A glycine, with no side chain of its own, leaves an open spot on a strand of this Streptomyces anti-sigma factor. The starting nanobody covers it with a phenylalanine and also reaches a nearby helix.

Target: AAEVALVLTDDVLADERAAECEIAHVLAAPDARASSRKDARGRGIGVVASRARGRAVVSVTGLGRPPKGRAHQLWVTRAGGAPRSLGLLDGETPVVAGGLTPRAGSLSVTIEPDGGSTQPTTRPVVQLALESVGFGE

Starting nanobody: QVQLVESGGGLVQPGGSLRLSCVDSRSTLRIFLANWYRQAPGKERELVAALFEGGTPLYADSVKGRFTISRDNAKNTVYLQMRDLKPEDTAVYYCNLFLDSETGPAPWGQGTQVTVSS

Predicted starting complex, target first:
């Protein structure tokens, strides 16, 4: 029991440090670019992205809690391609997006069933074009 | 030439407090992201705190509960309030700002030295 608990604790700490490192590297990248958008209702989405590193840090704010039984899900969509999930939002905690190619075109958030979806099932509540931060071939 | 200017560092005893400030004279544009890094001798620069406009602040685990990042958009200034300082907090502290309509971060400033020693 103690050995199992220590292993699980170590795994969790390693994951947190990897995420912290990834955020720090993106925010400090020499080619980092930032863009944001806020609608009249105060719902915002912003990004700091490094094209050279293929990574971004995404901030989504002002959405409040999702409706009961639903979740906010973040997506990246390349030009001419299907959306790819970047995961479910956890409050306003920034999301690290990796594996971005120069063809990455936009970010969007949708409201999905609890646990998320494999593809968006609703219209975006916020979205942001990535060409302003050096993507979208 | 436009620069970020950090200030407020100094020598304090363990358990003490300091408030760092960061001013960007380049622009009156809204700050989308403000962050603080630190670099101790012989170590790589590490992220200490980050604050997106409208978002919840992020903190490194080593400073969580002791440091608070904040900003005053009217003064175009970002702060790092440091409490319960420890010798391992000794470092040069740097700020970094991203404006919501600009590309690229500002060049790093000279930083401000924080030394925690009895």
């Amino acid at each position: 029991a103690a050995e199992v608990a220590l292993v699980l604790t170590d795994d969790v700490l390693a994951d947190e440090r990897a995420a912290e490192c990834e955020i720090a590297h993106v925010l400090a990248a020499p080619d980092a670019r930032a863009s944001s958008r806020k609608d009249a209702r105060g719902r915002g989405i912003g990004v700091v992205a490094s094209r050279a590193r293929g990574r971004a840090v995404v901030s989504v704010t002002g959405l409040g809690r999702p409706p009961k039984g639903r979740a906010h899900q973040l997506w990246v969509t390349r030009a001419g391609g299907a959306p790819r999930s970047l995961g479910l939002l956890d409050g306003e905690t920034p999301v690290v997006a990796g594996g971005l190619t120069p063809r990455a075109g936009s970010l969007s958030v949708t409201i999905e069933p609890d646990g998320g979806s494999t593809q968006p099932t609703t219209r975006p509540v916020v979205q942001l074009a990535l060409e302003s931060v050096g993507f979208g071939e | 030439q436009v620069q970020l200017v950090e200030s407020g560092g100094g020598l304090v005893q363990p358990g003490g407090s300091l408030r760092l400030s960061c001013v960007d004279s380049r622009s009156t544009l809204r700050i989308f992201l403000a962050n603080w890094y630190r670099q101790a001798p012989g170590k790589e620069r590490e992220l200490v705190a980050a604050l997106f406009e409208g978002g919840t602040p992020l903190y490194a685990d080593s400073v969580k509960g002791r440091f608070t990042i904040s900003r005053d958009n009217a003064k175009n200034t970002v702060y790092l309030q440091m409490r319960d300082l420890k010798p391992e907090d000794t470092a040069v502290y740097y700020c970094n700002l991203f404006l919501d309509s600009e590309t690229g971060p500002a060049p790093w400033g000279q930083g401000t030295q924080v030394t925690v020693s009895s």

All structures and binding outcomes here are computed predictions, not assay measurements. Numbering is sequential along each chain, rather than by an antibody scheme. Every replacement is in the binder, and each variant is compared with the reference, the best design so far.

Problem: Binder Phe32 in CDR1 touches target Ser36, Gly46 and Val48, while Phe52 in CDR2 covers target Val57, Ser59 and Pro94. What does F32W/F52I do?

Solution: Predicted affinity is higher, and this variant becomes the reference. The pose shifts, with Trp32 spanning target Ser36, Gly46, Val47 and Ser59, and Ile52 keeping only Pro94. The larger ring may fill the space over the glycine better, though neither replacement is tested alone.

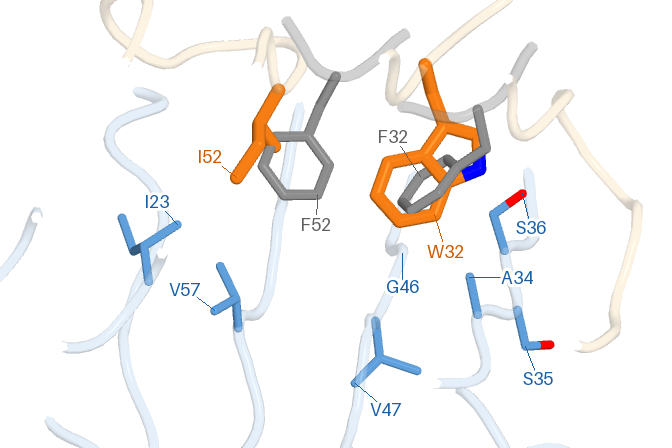
F32W/F52I near target Ser36, Gly46 and Val57, with old side chains gray, new ones orange and target residues blue. Dashes in these pictures mark polar contacts in a single prediction; a bond that most other predictions lack is treated as absent in the text.

Problem: Binder Glu53 contacts target Ser59 and Thr61, and Asp100 in CDR3 forms a salt bridge with target Lys38. How does E53S/D100F fare?

Solution: The modelled interaction gets weaker, so the reference stays. Ser53 only grazes the target, while Phe100 meets target Lys38, Gly44, Ile45 and Thr61. The new packing may not repay the lost polar contacts.

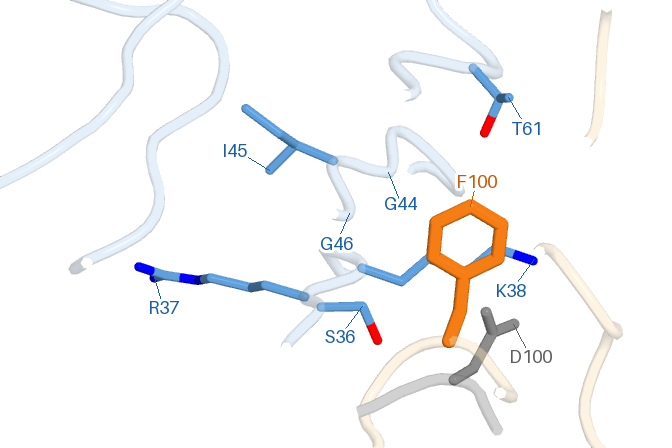
D100F beside target Lys38, Gly44, Ile45 and Thr61.

Problem: Binder Glu102 shares a backbone hydrogen bond with target Ser36, and Pro105 rests against target Arg33. What follows from E102P/P105Y?

Solution: Predicted affinity is far lower, and the variant is dropped. No reliable binding arrangement emerges. Proline lacks a backbone NH and restricts the chain, which could disturb pairing with the target strand, but Tyr105 may also be responsible.

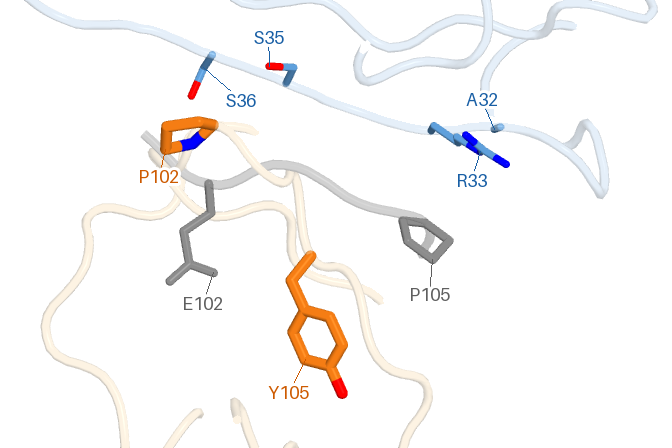
E102P/P105Y near target Arg33 and Ser36.

Problem: Binder Ala106 in CDR3 only brushes target Ala32. What happens with A106L?

Solution: The modelled interaction gets stronger, giving a new reference. Leu106 lies against target Ala32, and their backbones form a hydrogen bond. The longer hydrophobic side chain probably helps seat this end of the loop.

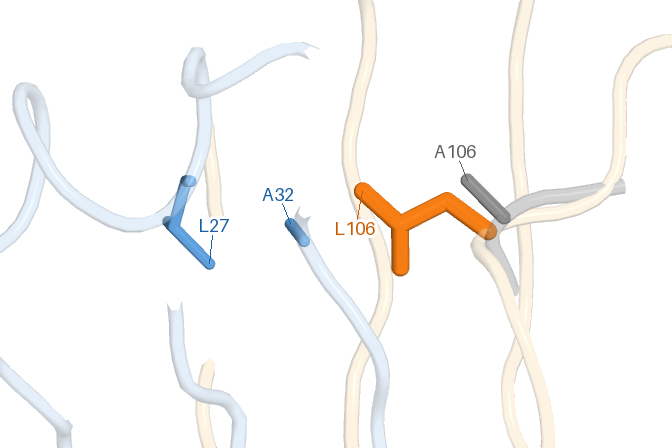
A106L beside target Leu27 and Ala32.

Problem: Binder Ile52 touches target Pro94, and Phe98 touches target Ala34. How does I52F/F98L compare?

Solution: Predicted affinity is higher, and both replacements are kept. The restored Phe52 reaches target Ile23, Val57, Ser59 and Pro94, while Leu98 still meets Ala34. The ring's wider coverage of a mostly nonpolar patch is a plausible reason, although Leu98 may contribute.

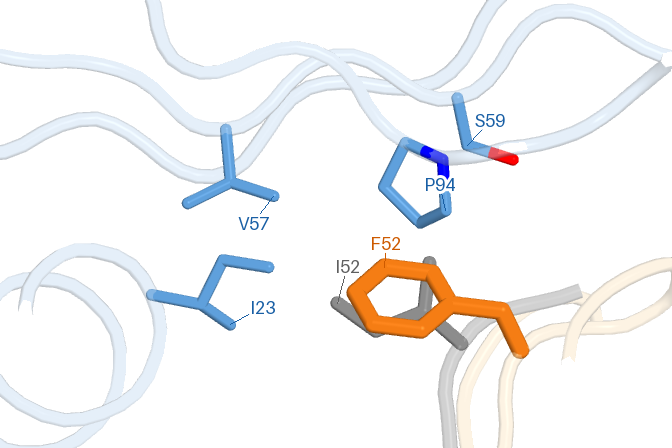
I52F among target Ile23, Val57, Ser59 and Pro94.

Problem: Binder Leu58 touches target Glu20 and Ile23, Leu99 and Glu102 hydrogen-bond to target Ser36 through their backbones, and Asp100 pairs with target Lys38. What does L58I/L99N/D100F/E102T bring?

Solution: The modelled interaction gets stronger, and all four enter the reference. Ile58 and Asn99 preserve the earlier contacts, Thr102 loses its backbone bond, and Phe100 spreads across target Ser36, Arg37, Lys38 and Gly44. Binder Arg30 gains hydrogen bonds to target Gly42 and Thr61. D100F also appears in an earlier variant with lower predicted affinity, so credit stays with the combination.

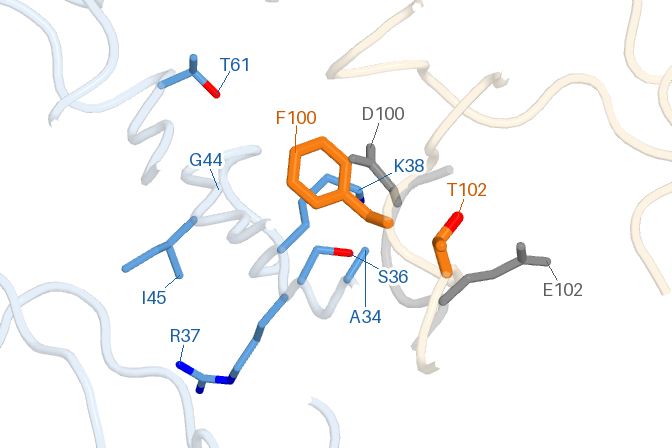
D100F/E102T near target Ser36, Arg37, Lys38 and Gly44.

Problem: Binder Phe52 covers target Ile23, Val57, Ser59 and Pro94. What is the effect of F52H?

Solution: Predicted affinity is lower, so Phe52 stays. His52 retains only target Pro94. Its smaller, more polar ring probably suits this hydrophobic patch less well.

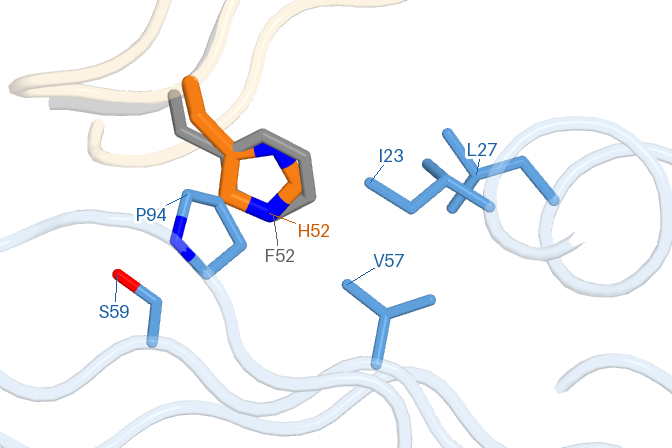
F52H near target Ile23, Val57, Ser59 and Pro94.

Problem: Binder Trp32 lies over target Gly46 and hydrogen-bonds to target Ser36, while Glu53 hydrogen-bonds to target Thr61. Where does W32L/E53H lead?

Solution: The modelled interaction gets much weaker, and neither replacement is kept. Leu32 only skims the surface, and His53 touches target Thr61 without the bond. Leucine offers neither tryptophan's broad face nor its NH donor, which may explain much of the loss.

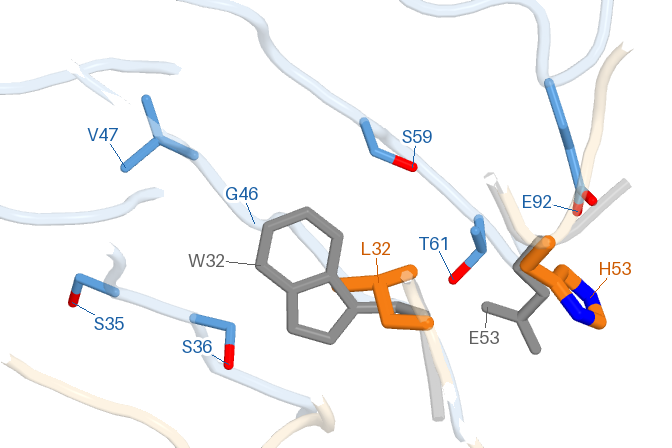
W32L/E53H near target Ser36, Gly46, Ser59 and Thr61.

Problem: Besides Trp32 over target Gly46, the binder has Ala50 grazing target Leu27, Ile58 against target Glu20 and Ile23, and Gly104 backbone-bonded to target Ala34. What about W32A/A50Y/I58M/G104D?

Solution: Predicted affinity is far lower, leaving the reference in place. The pose shifts, and Ala32 makes no lasting contact. Tyr50 reaches target Ile23 and Leu27, but Met58 loses Ile23 and Asp104 loses the backbone bond. Removing tryptophan is a likely cause, though not an isolated one.

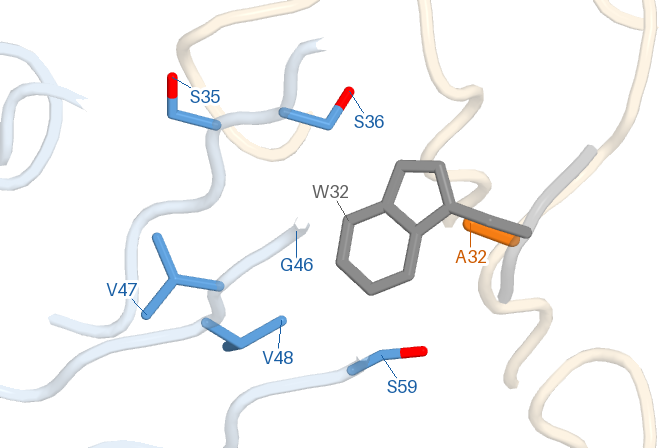
W32A near target Ser36, Gly46, Val47 and Ser59.

Problem: Binder Glu53 hydrogen-bonds to target Thr61, while Pro57 has no stable contact. What does E53L/P57T change?

Solution: Predicted affinity is about the same, and the reference holds. Leu53 still touches target Thr61, and Thr57 makes no regular contact. Binder Arg30 loses its bonds to target Gly42 and Thr61, suggesting that they, like Glu53's bond, are dispensable.

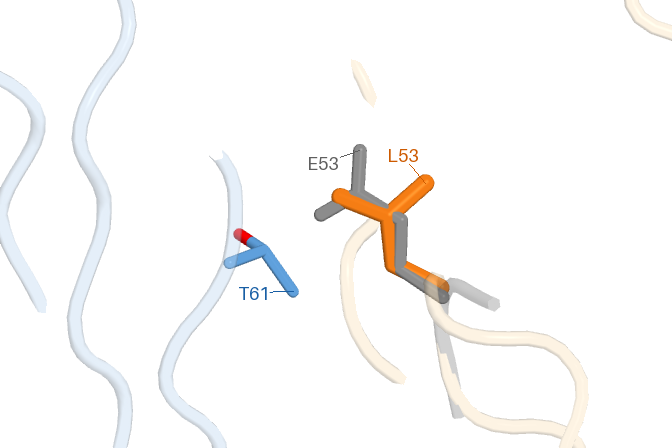
E53L beside target Thr61.

Problem: Binder Ser101 makes only slight contact with target Ser36. How does S101A turn out?

Solution: The modelled interaction is essentially unchanged, and Ser101 stays. Alanine is just as peripheral, so the hydroxyl seems to add little.

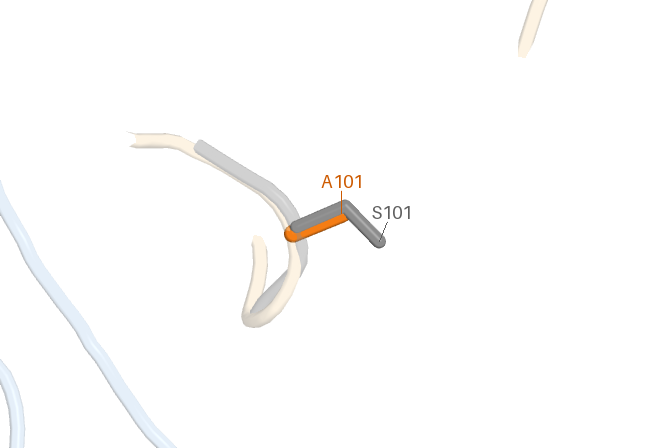
S101A, with no target residue close enough to be drawn.

Problem: Binder Phe100 spans target Ser36, Arg37, Lys38 and Gly44, while Thr102 brushes target Ala34, Ser35 and Ser36. What comes of F100L/T102G?

Solution: Predicted affinity is lower, and the variant is set aside. Both new residues form backbone bonds with target Ser36, but Leu100 packs only against Lys38. Reduced coverage, or a looser loop with glycine, could outweigh those bonds.

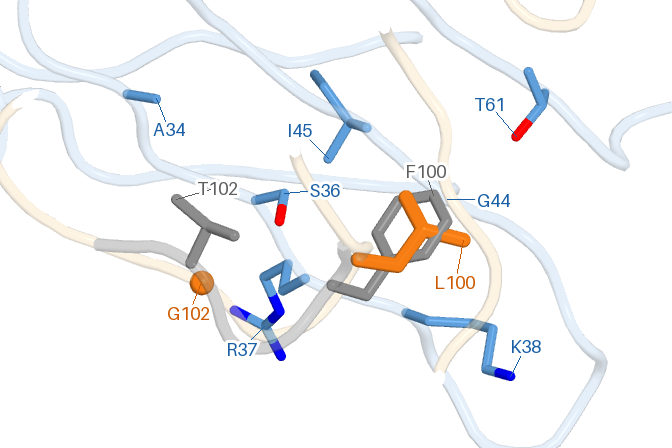
F100L/T102G near target Ser36, Arg37, Lys38 and Gly44.

Problem: Binder Leu33 lightly touches target Leu27 and Val48, and Thr102 skims the target strand around Ser35. What does L33F/T102L do?

Solution: The modelled interaction gets much weaker, so the reference stands. Phe33 makes fuller contact with target Leu27 and Val48, and Leu102 remains marginal. Some peripheral hydrogen bonds disappear, but the contacts do not explain so large a drop.

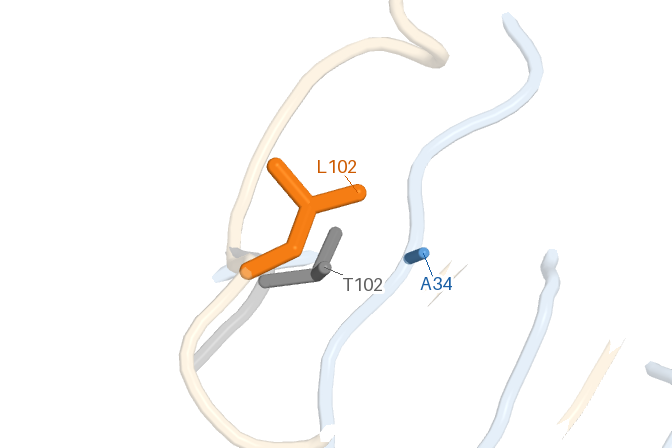
T102L near target Ala34.

Problem: Binder Thr103 hydrogen-bonds to target Ser132, and Pro105 lies against target Arg33. How does T103I/P105L fare?

Solution: Predicted affinity hardly moves, and the variant is not adopted. Ile103 trades the bond for packing against target Ser132, and Leu105 keeps Arg33. Neither the hydroxyl nor the proline ring appears essential.

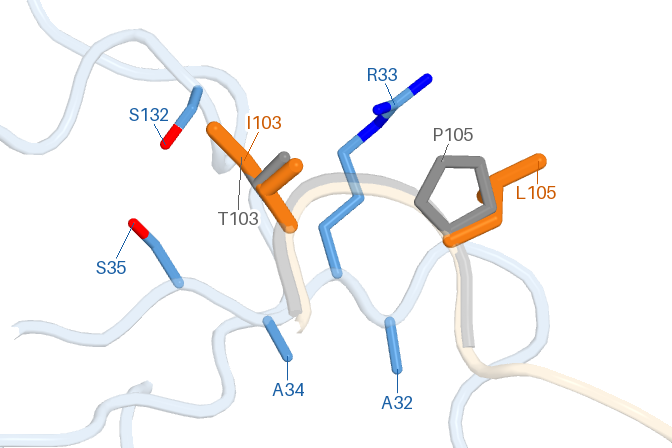
T103I/P105L near target Arg33 and Ser132.

Problem: Binder Arg30 hydrogen-bonds to target Gly42 and Thr61, Glu53 also bonds to Thr61, and binder Leu29 and Pro57 lack consistent contacts. What happens with L29A/R30P/E53L/P57T?

Solution: The modelled interaction stays about level, and the reference is retained. Pro30 merely grazes target Lys38, Leu53 rests on target Thr61, and Ala29 and Thr57 remain uninvolved. These polar bonds may gain little over bonding to water.

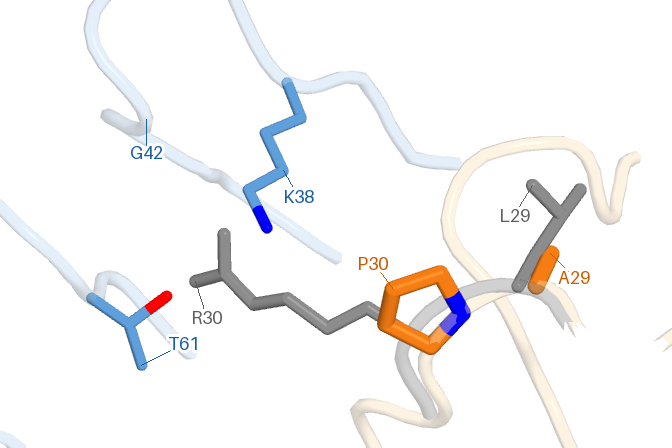
R30P/L29A with target Lys38, Gly42 and Thr61.

Problem: Binder Phe100 covers target Ser36, Arg37, Lys38 and Gly44, and Gly104 pairs with the backbone of target Ala34. What follows from F100W/G104Q?

Solution: Predicted affinity is lower, and both replacements are discarded. Trp100 adds target Ile45 and a backbone bond to Ser36, while Gln104 keeps the pairing. Added bulk might strain the loop, but the contacts give no clear cause.

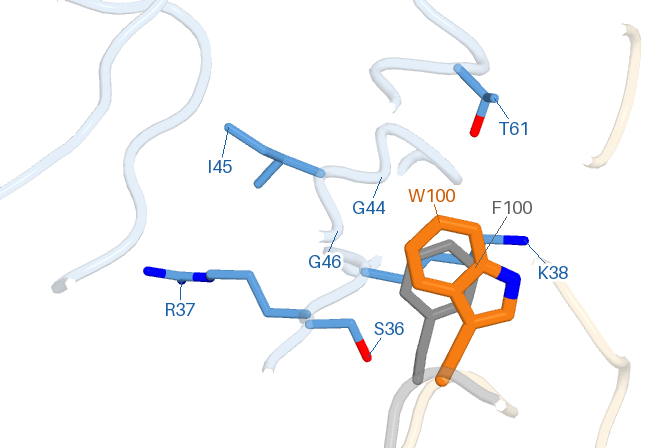
F100W near target Ser36, Lys38, Gly44 and Ile45.

Problem: Binder Glu53 and Thr103 hydrogen-bond to target Thr61 and Ser132, respectively. How does E53R/T103S compare?

Solution: Predicted affinity is much the same, so the reference remains. Arg53 touches target Thr61 without the bond, and Ser103 keeps its bond to Ser132. Charge at binder position 53 seems to matter little.

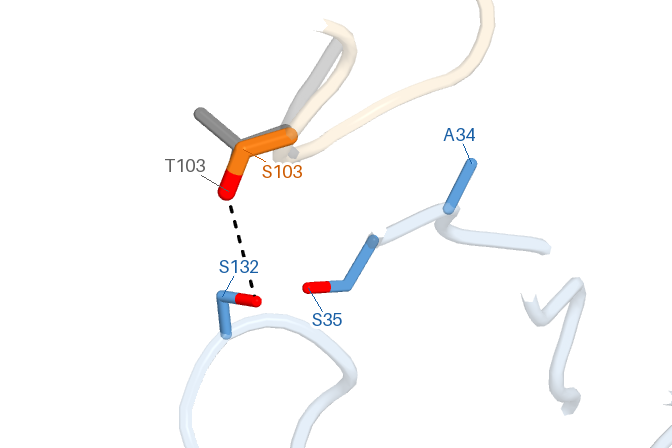
T103S near target Ser35 and Ser132.

Problem: Binder Glu53 both touches and hydrogen-bonds to target Thr61. What does E53A do alone?

Solution: The modelled interaction is little changed, and Glu53 stays. Ala53 only brushes target Thr61 and Glu92, suggesting that a long side chain is unnecessary here.

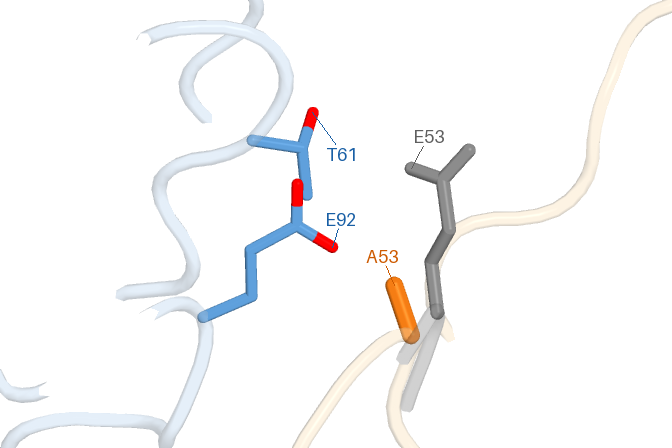
E53A near target Thr61 and Glu92.

The best design overall carries F32W/L58I/F98L/L99N/D100F/E102T/A106L. Its predicted affinity is far higher than the starting nanobody's, and its interface is modelled with confidence.

Final nanobody: QVQLVESGGGLVQPGGSLRLSCVDSRSTLRIWLANWYRQAPGKERELVAALFEGGTPIYADSVKGRFTISRDNAKNTVYLQMRDLKPEDTAVYYCNLLNFSTTGPLPWGQGTQVTVSS

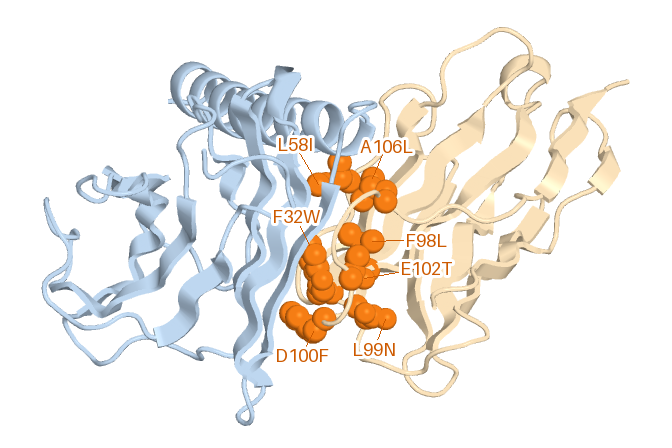
The final complex, with the target pale blue, the binder pale orange and side chains that differ from the start as orange spheres.

The predictions favor broad rings at two binder positions: tryptophan at 32, over target Gly46 and Ser36, and phenylalanine at 52, against target Ile23, Val57, Ser59 and Pro94. They also favor a CDR3 that follows the target strand, with Leu106 against target Ala32, Gly104 paired with target Ala34 and, in the final combination, Phe100 beside target Lys38. Binder Tyr37, Leu47 and Ile58 cover the target helix, while binder positions 30, 53, 101 and 103 appear tolerant.

The predictions argue against shrinking binder position 32 or placing histidine at 52. Proline at 102 and added bulk at 33 or 104 warrant caution, though each appears only alongside other replacements. Extra contacts alone do not guarantee higher predicted affinity.